# A minibinder for the strands and loops of a WbuC cupin

A surface that mixes charged side chains, histidines, aromatic rings and exposed backbone poses an awkward chemical problem. A binder gains from covering the nonpolar parts, but it must also compensate the polar groups that it shields from water. The target here, the cupin fold metalloprotein WbuC (a cupin domain-containing protein from Pseudomonadota), presents such a surface to a 66-residue helical minibinder.

Target sequence: MTITRFDQIYLDTLCAQAGASPRLRQHRNVHTDYADPCQRLFNAITTRSYLVPHRHALSPRDETMLAVRGRLALVVFDETGEVVEVVPFGAQGGEGGHFDAQGCAGGSSGMNVAGPTDRPAAGVLVPAGTWHTVLALDDDAILFETKAGPFDPAAPKEPAPWAPAEGAAEAGAYFARLRALVGG

Starting binder sequence: MLSKEELFEEIKEDFRKRLNKTPGNIEDVIKIKQELKKKYKLSDELFAEIDIELTLVNYAKQDSLF

All structures and binding outcomes described here are computed predictions, not measurements. Each mutant is made from, and compared with, the best design so far, called the parent.

## The binder's tail and the region around its first loop

Combining p.Gln62Ala in helix 3 with p.Phe66Lys at the C-terminus is predicted to be damaging. The pair removes an amide and exchanges an aromatic ring for a positive charge. Neither the starting design nor this mutant can be placed reliably on the target, so contacts cannot explain the difference.

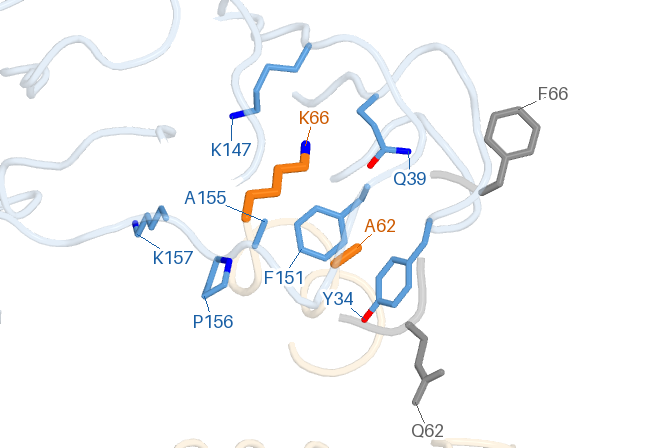
Replacements p.Gln62Ala and p.Phe66Lys near target Tyr34, Lys147 and Phe151, with the old binder laid onto the new pose, old side chains in gray, new ones in orange and target residues in blue. Each close-up shows one of several predicted models, with close polar atoms joined by dashes; the description keeps to bonds found in a majority of the models.

The mutant carrying p.Thr22Leu and p.Pro23Lys is a poorer predicted binder. Both positions lie in the loop between helices 1 and 2. Losing proline could loosen that loop, but the binding geometry is too uncertain to confirm this.

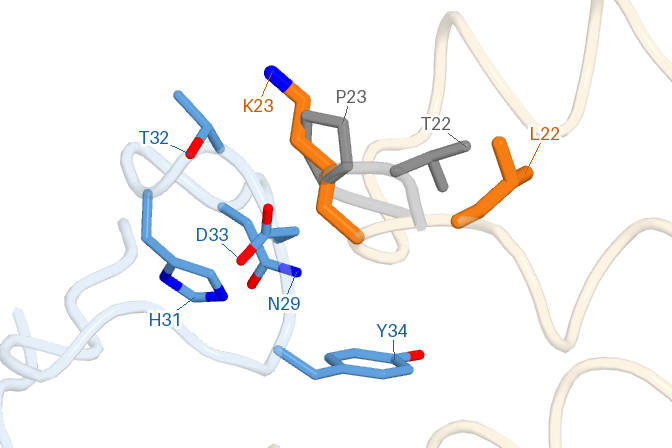
Replacements p.Thr22Leu and p.Pro23Lys beside target Asn29, His31, Thr32 and Tyr34.

With p.Asn25Arg and p.Leu65Phe, predicted binding is poorer. The loop gains a long cationic side chain and the tail gains a ring. No dependable arrangement emerges, and the two effects cannot be separated.

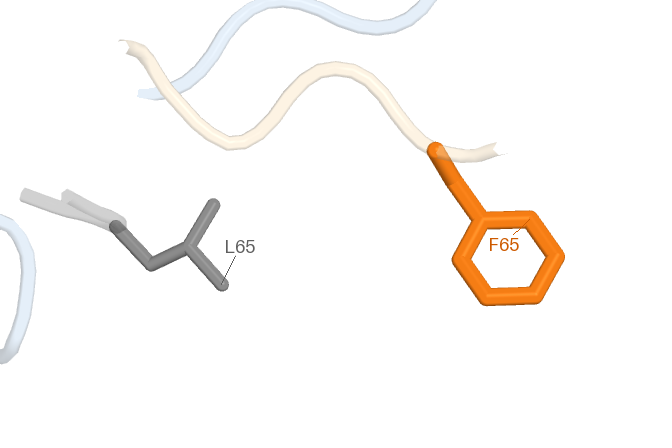
Replacement p.Leu65Phe, with the old binder laid onto the new pose and no target residue near enough to draw.

The pair p.Lys21Arg, in helix 1, and p.Lys61Glu, in helix 3, is predicted to be damaging. The first keeps a positive charge and the second reverses one, although what either faces on the target is unresolved.

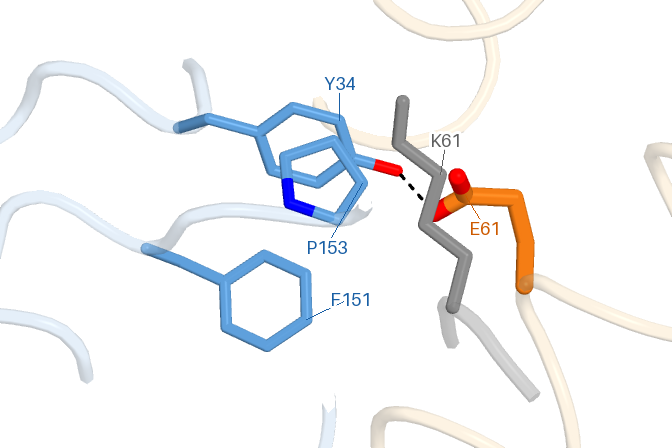
Replacement p.Lys61Glu with target Tyr34, Phe151 and Pro153.

Introducing p.Thr22Tyr and p.Asn25Asp gives a poorer predicted binder. The loop becomes bulkier and more acidic without settling into a defined interface.

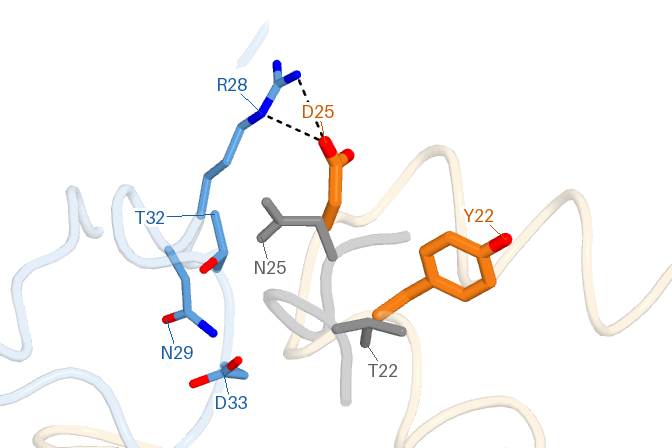
Replacements p.Thr22Tyr and p.Asn25Asp near target Arg28, Asn29, Thr32 and Asp33.

When p.Asn25Asp is paired with p.Leu65Tyr, the computed effect is also damaging. Aspartate is common to this mutant and the previous one, but it is not tested alone, and there are no trustworthy contacts to implicate it.

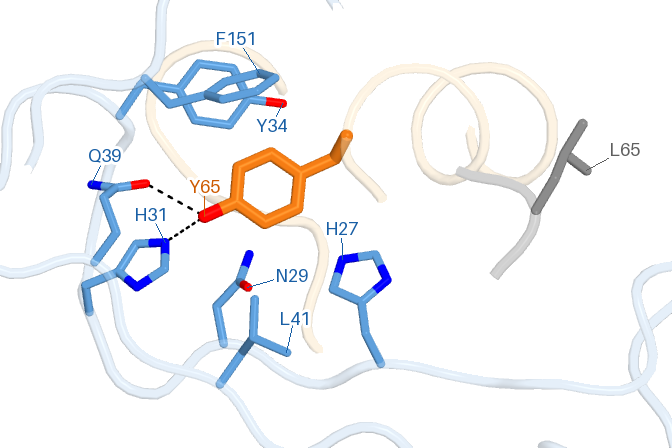
Replacement p.Leu65Tyr near target His31, Tyr34, Gln39 and Leu41, with the old binder superposed on the new pose.

A poorer predicted binder results from p.Asn25Tyr with p.Ile26Thr. Threonine makes the start of helix 2 less hydrophobic, while tyrosine enlarges the adjoining loop. How the binder sits on the target remains unclear.

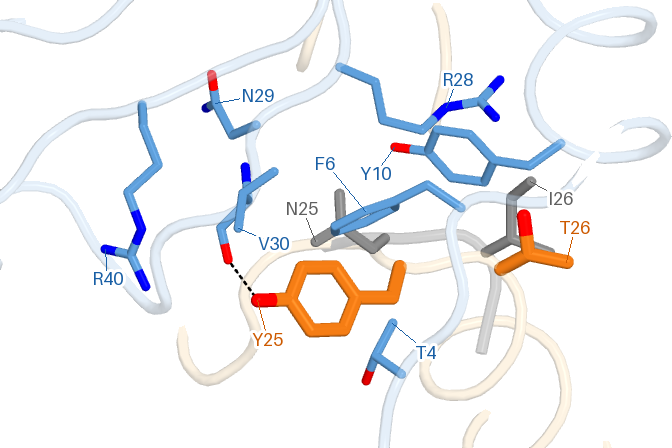
Replacements p.Asn25Tyr and p.Ile26Thr near target Phe6, Arg28, Asn29 and Val30, with the old binder superposed on the new pose.

Together, p.Pro23Leu and p.Ile26Thr are predicted to be damaging. They might disturb the binder's own loop shape or packing, but again no reliable complex supports an explanation. The starting design is still the parent.

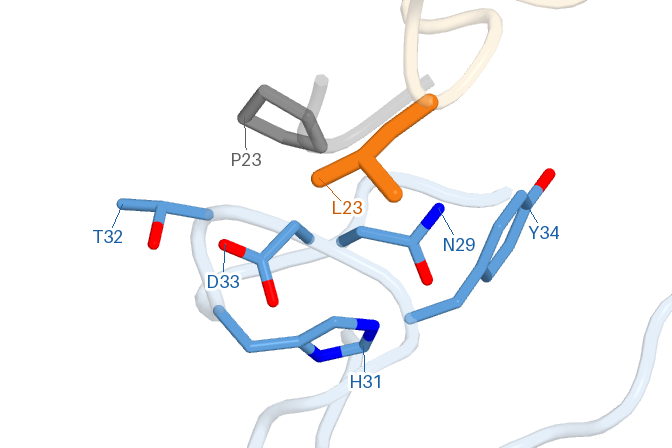
Replacement p.Pro23Leu beside target Asn29, His31, Thr32 and Tyr34.

## The binder's helical faces

The single replacement p.Ser64Trp, at the end of helix 3, is predicted to be strongly advantageous. The serine version has no dependable placement, whereas the mutant adopts a well-defined one. Binder Trp64 rests against target Gln39, Lys147, Pro150 and Phe151. Its backbone hydrogen-bonds to target Lys147, and its side chain to the backbone of target Ala155.

An indole offers a broad nonpolar face together with a hydrogen-bond donor. It probably anchors the helix by spanning this mixed patch, which serine is too small to cover. This mutant becomes the parent.

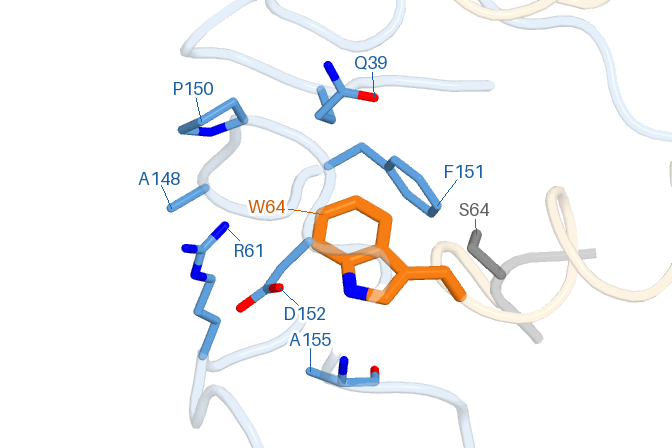
Replacement p.Ser64Trp among target Gln39, Arg61, Pro150, Phe151 and Ala155.

Adding p.Asn20Tyr in helix 1 and p.Lys61Met in helix 3 makes a better predicted binder. Binder position 20 keeps its backbone-to-backbone hydrogen bond with target Tyr34. The new ring also lies against target Tyr34, Ala35 and Phe151, and its hydroxyl bonds to the backbone of that phenylalanine. Binder Lys61 touches both target Tyr34 and Phe151, while Met61 here touches only the tyrosine.

Elsewhere, binder Pro23 loses contact with target Thr32, and binder Trp64 with target Gln39 and Pro150. Covering the target's aromatic patch with uncharged side chains plausibly outweighs these losses, though neither replacement can be credited alone. Both are carried forward.

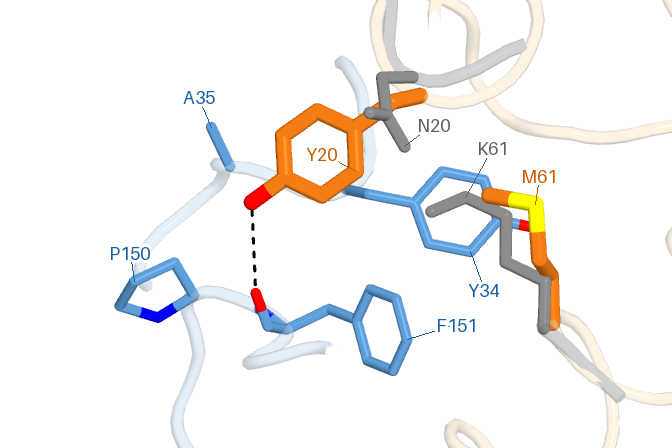
Replacements p.Asn20Tyr and p.Lys61Met with target Tyr34, Ala35, Pro150 and Phe151.

In helix 3, p.Tyr59Glu is predicted to be tolerated, with essentially no change. Both side chains lean on target Arg23, and glutamate forms no salt bridge despite its complementary charge. Binder Trp64 regains target Gln39, while binder Gly24 loses a backbone hydrogen bond to target His27 and binder Ile26 parts from target Gln26. The ring appears dispensable, but the parent stays as it is.

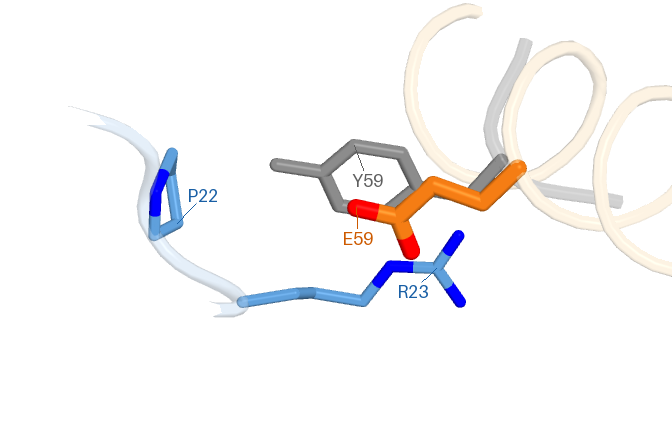
Replacement p.Tyr59Glu beside target Pro22 and Arg23.

## The loop between helices 1 and 2

The combination of p.Thr22His and p.Asn25Gln is predicted to be damaging. Direct contacts hardly differ: binder position 22 still only grazes target Thr32, Asp33 and Tyr34, and binder Gln25, like asparagine, lies against target Arg28 and Asn29 and bonds to the latter's backbone.

The changes appear elsewhere. Binder Pro23 gains contact with target Thr32, but binder Gly24 and Gln62 both lose hydrogen bonds to target His27. The larger side chains may shift the fit, although this is only an inference. Neither is kept.

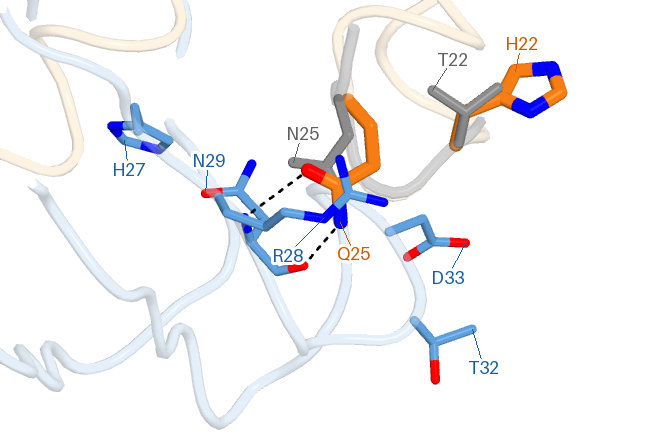
Replacements p.Thr22His and p.Asn25Gln near target His27, Arg28, Asn29 and Thr32.

On its own, p.Thr22Val leaves predicted binding about the same. Valine preserves threonine's branched shape and makes the same glancing approach to the target, suggesting that the hydroxyl contributes little. Binder Pro23 picks up target Thr32, and binder Trp64 gains contact with target Pro150 and a hydrogen bond to the backbone of target Ala155. These bring no net benefit, and the parent retains threonine.

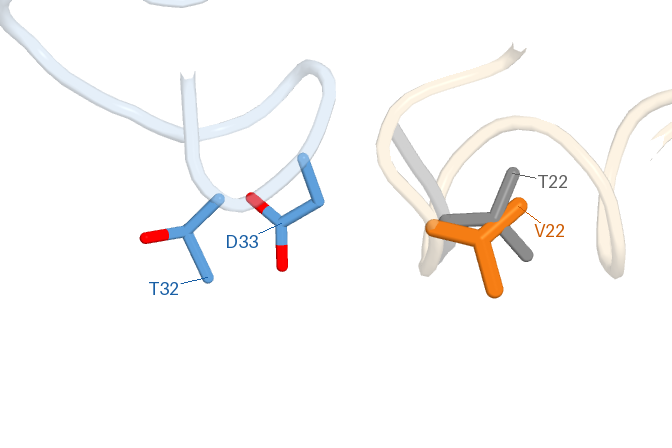
Replacement p.Thr22Val next to target Thr32 and Asp33.

## The C-terminal pocket and its surroundings

In the tail, p.Leu65Phe with p.Phe66Ser is predicted to be advantageous. Binder Leu65 contacts target His31, Tyr34 and Gln39. Phenylalanine gives up the tyrosine but extends to target Leu41, Glu145 and Lys147.

Binder Phe66 sits against target Asn43, Ile45, Leu51, Val134 and Leu143, with backbone hydrogen bonds to target His54 and His56. Serine exchanges that packing for side-chain hydrogen bonds to target Asn43 and Glu145, while its backbone bonds to target His54, Glu63, His132 and Glu145. Farther away, the backbone of binder Pro23 gains a bond to target His31, and binder Gly24 and Gln62 lose theirs to target His27, which therefore seem not to be essential.

A small polar terminus may suit this histidine- and glutamate-lined pocket while the neighboring ring supplies packing. The earlier, poorer mutant containing p.Leu65Phe had a different partner replacement and lacked binder Trp64, so the ring's own contribution is unknown. Both replacements enter the parent.

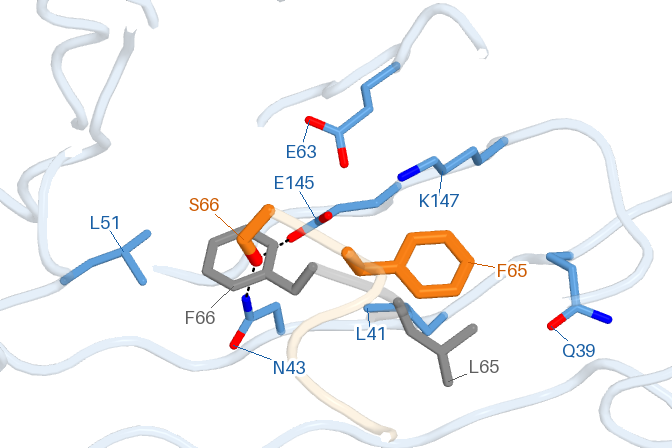
Replacements p.Leu65Phe and p.Phe66Ser among target Gln39, Leu41, Asn43, Glu63, Glu145 and Lys147.

The mutant with p.Pro23Ile and p.Gln62Ser is a poorer predicted binder. Isoleucine retains proline's backbone hydrogen bonds to target Asn29 and His31 and adds packing against that asparagine. Serine still touches target His27 but lacks glutamine's hydrogen bond to target Arg23.

Binder Asp63 gains a salt bridge with target Arg25, and binder Trp64 trades target Ser59 for Gln39 and adds a backbone bond to target His56. These gains evidently do not compensate, perhaps because loop rigidity or glutamine's reach matters more. The parent is unchanged.

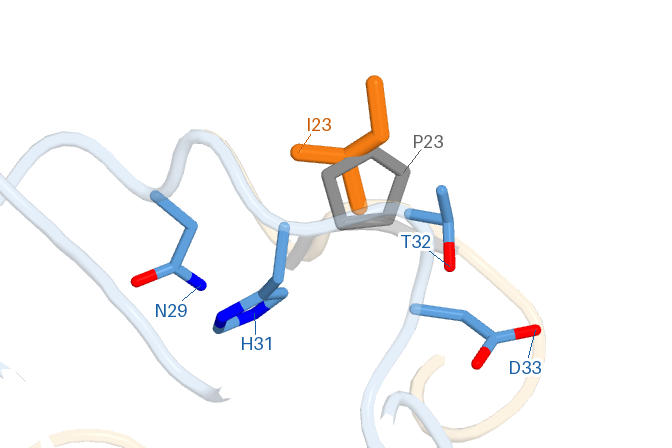
Replacement p.Pro23Ile beside target Asn29, His31, Thr32 and Asp33.

Pairing p.Glu27Asp in helix 2 with p.Ser66Asp is predicted to be damaging. Binder Glu27 forms a salt bridge with target Arg28, whereas aspartate, one methylene shorter, holds no lasting contact. At the terminus, binder Asp66 forms salt bridges with target Arg25 and Lys157, hydrogen-bonds to target His27 and touches target Leu51. Its backbone bonds to target His54 and His56, but serine's links to target Asn43, Glu63, His132 and Glu145 are gone, and the new charge lies near target Glu166.

Binder Gln62 also rearranges, exchanging its bond to target Arg23 and packing against target His27 for hydrogen bonds to target His27 and Tyr34. Binder Pro23 loses its bond to target His31 and touches target Thr32. The lost helix 2 salt bridge, the altered pocket network and charge repulsion could each contribute. Neither replacement is kept.

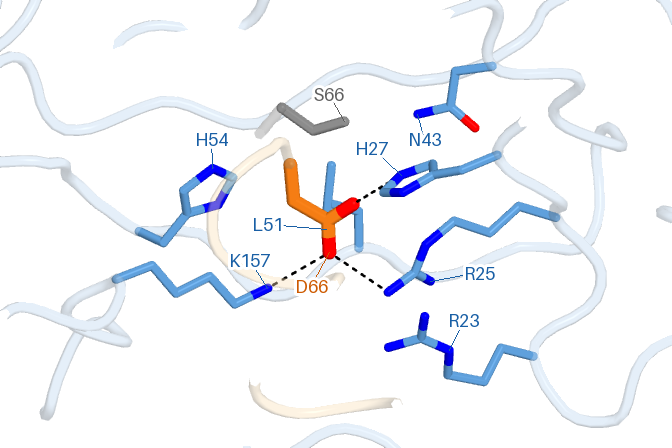
Replacement p.Ser66Asp among target Arg25, His27, Asn43, Leu51, His54 and Lys157.

## The interface as a whole

The highest-ranked design carries p.Asn20Tyr, p.Lys61Met, p.Ser64Trp, p.Leu65Phe and p.Phe66Ser. It is a far better predicted binder than the start, and its interface is modelled with confidence.

Its sequence: MLSKEELFEEIKEDFRKRLYKTPGNIEDVIKIKQELKKKYKLSDELFAEIDIELTLVNYAMQDWFS

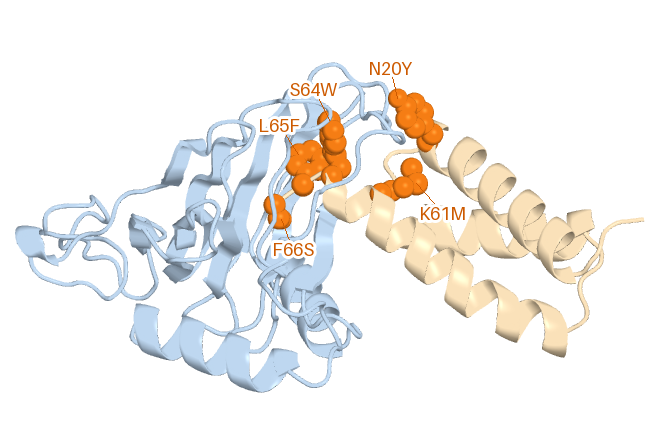
The whole complex, with the target in pale blue, the binder in pale orange and side chains that differ from the start as orange spheres.

Above all, the predictions favor tryptophan at binder position 64, against target Lys147 and Phe151; this is the only gain traced to a single replacement. They also favor two pairs. Binder Tyr20 and Met61 cover target Tyr34 and Phe151, while an aromatic ring at binder position 65 followed by a small hydroxyl side chain at 66 fits the pocket around target Glu145.

Polar contacts surround this core. Binder Pro23 and Asn25 hydrogen-bond to target Asn29, binder Glu27 reaches target Arg28, binder Gln62 bonds to target Arg23, and binder Asp63 pairs with target Arg23 and Lys157. There is some freedom at binder positions 22 and 59, which tolerate valine and glutamate respectively.

The predictions disfavor mutants that replace binder Pro23 or Asn25, shorten binder Glu27 or Gln62, or put a charged side chain at binder position 66. Each of these cautions rests on paired replacements, so none is established for one position alone.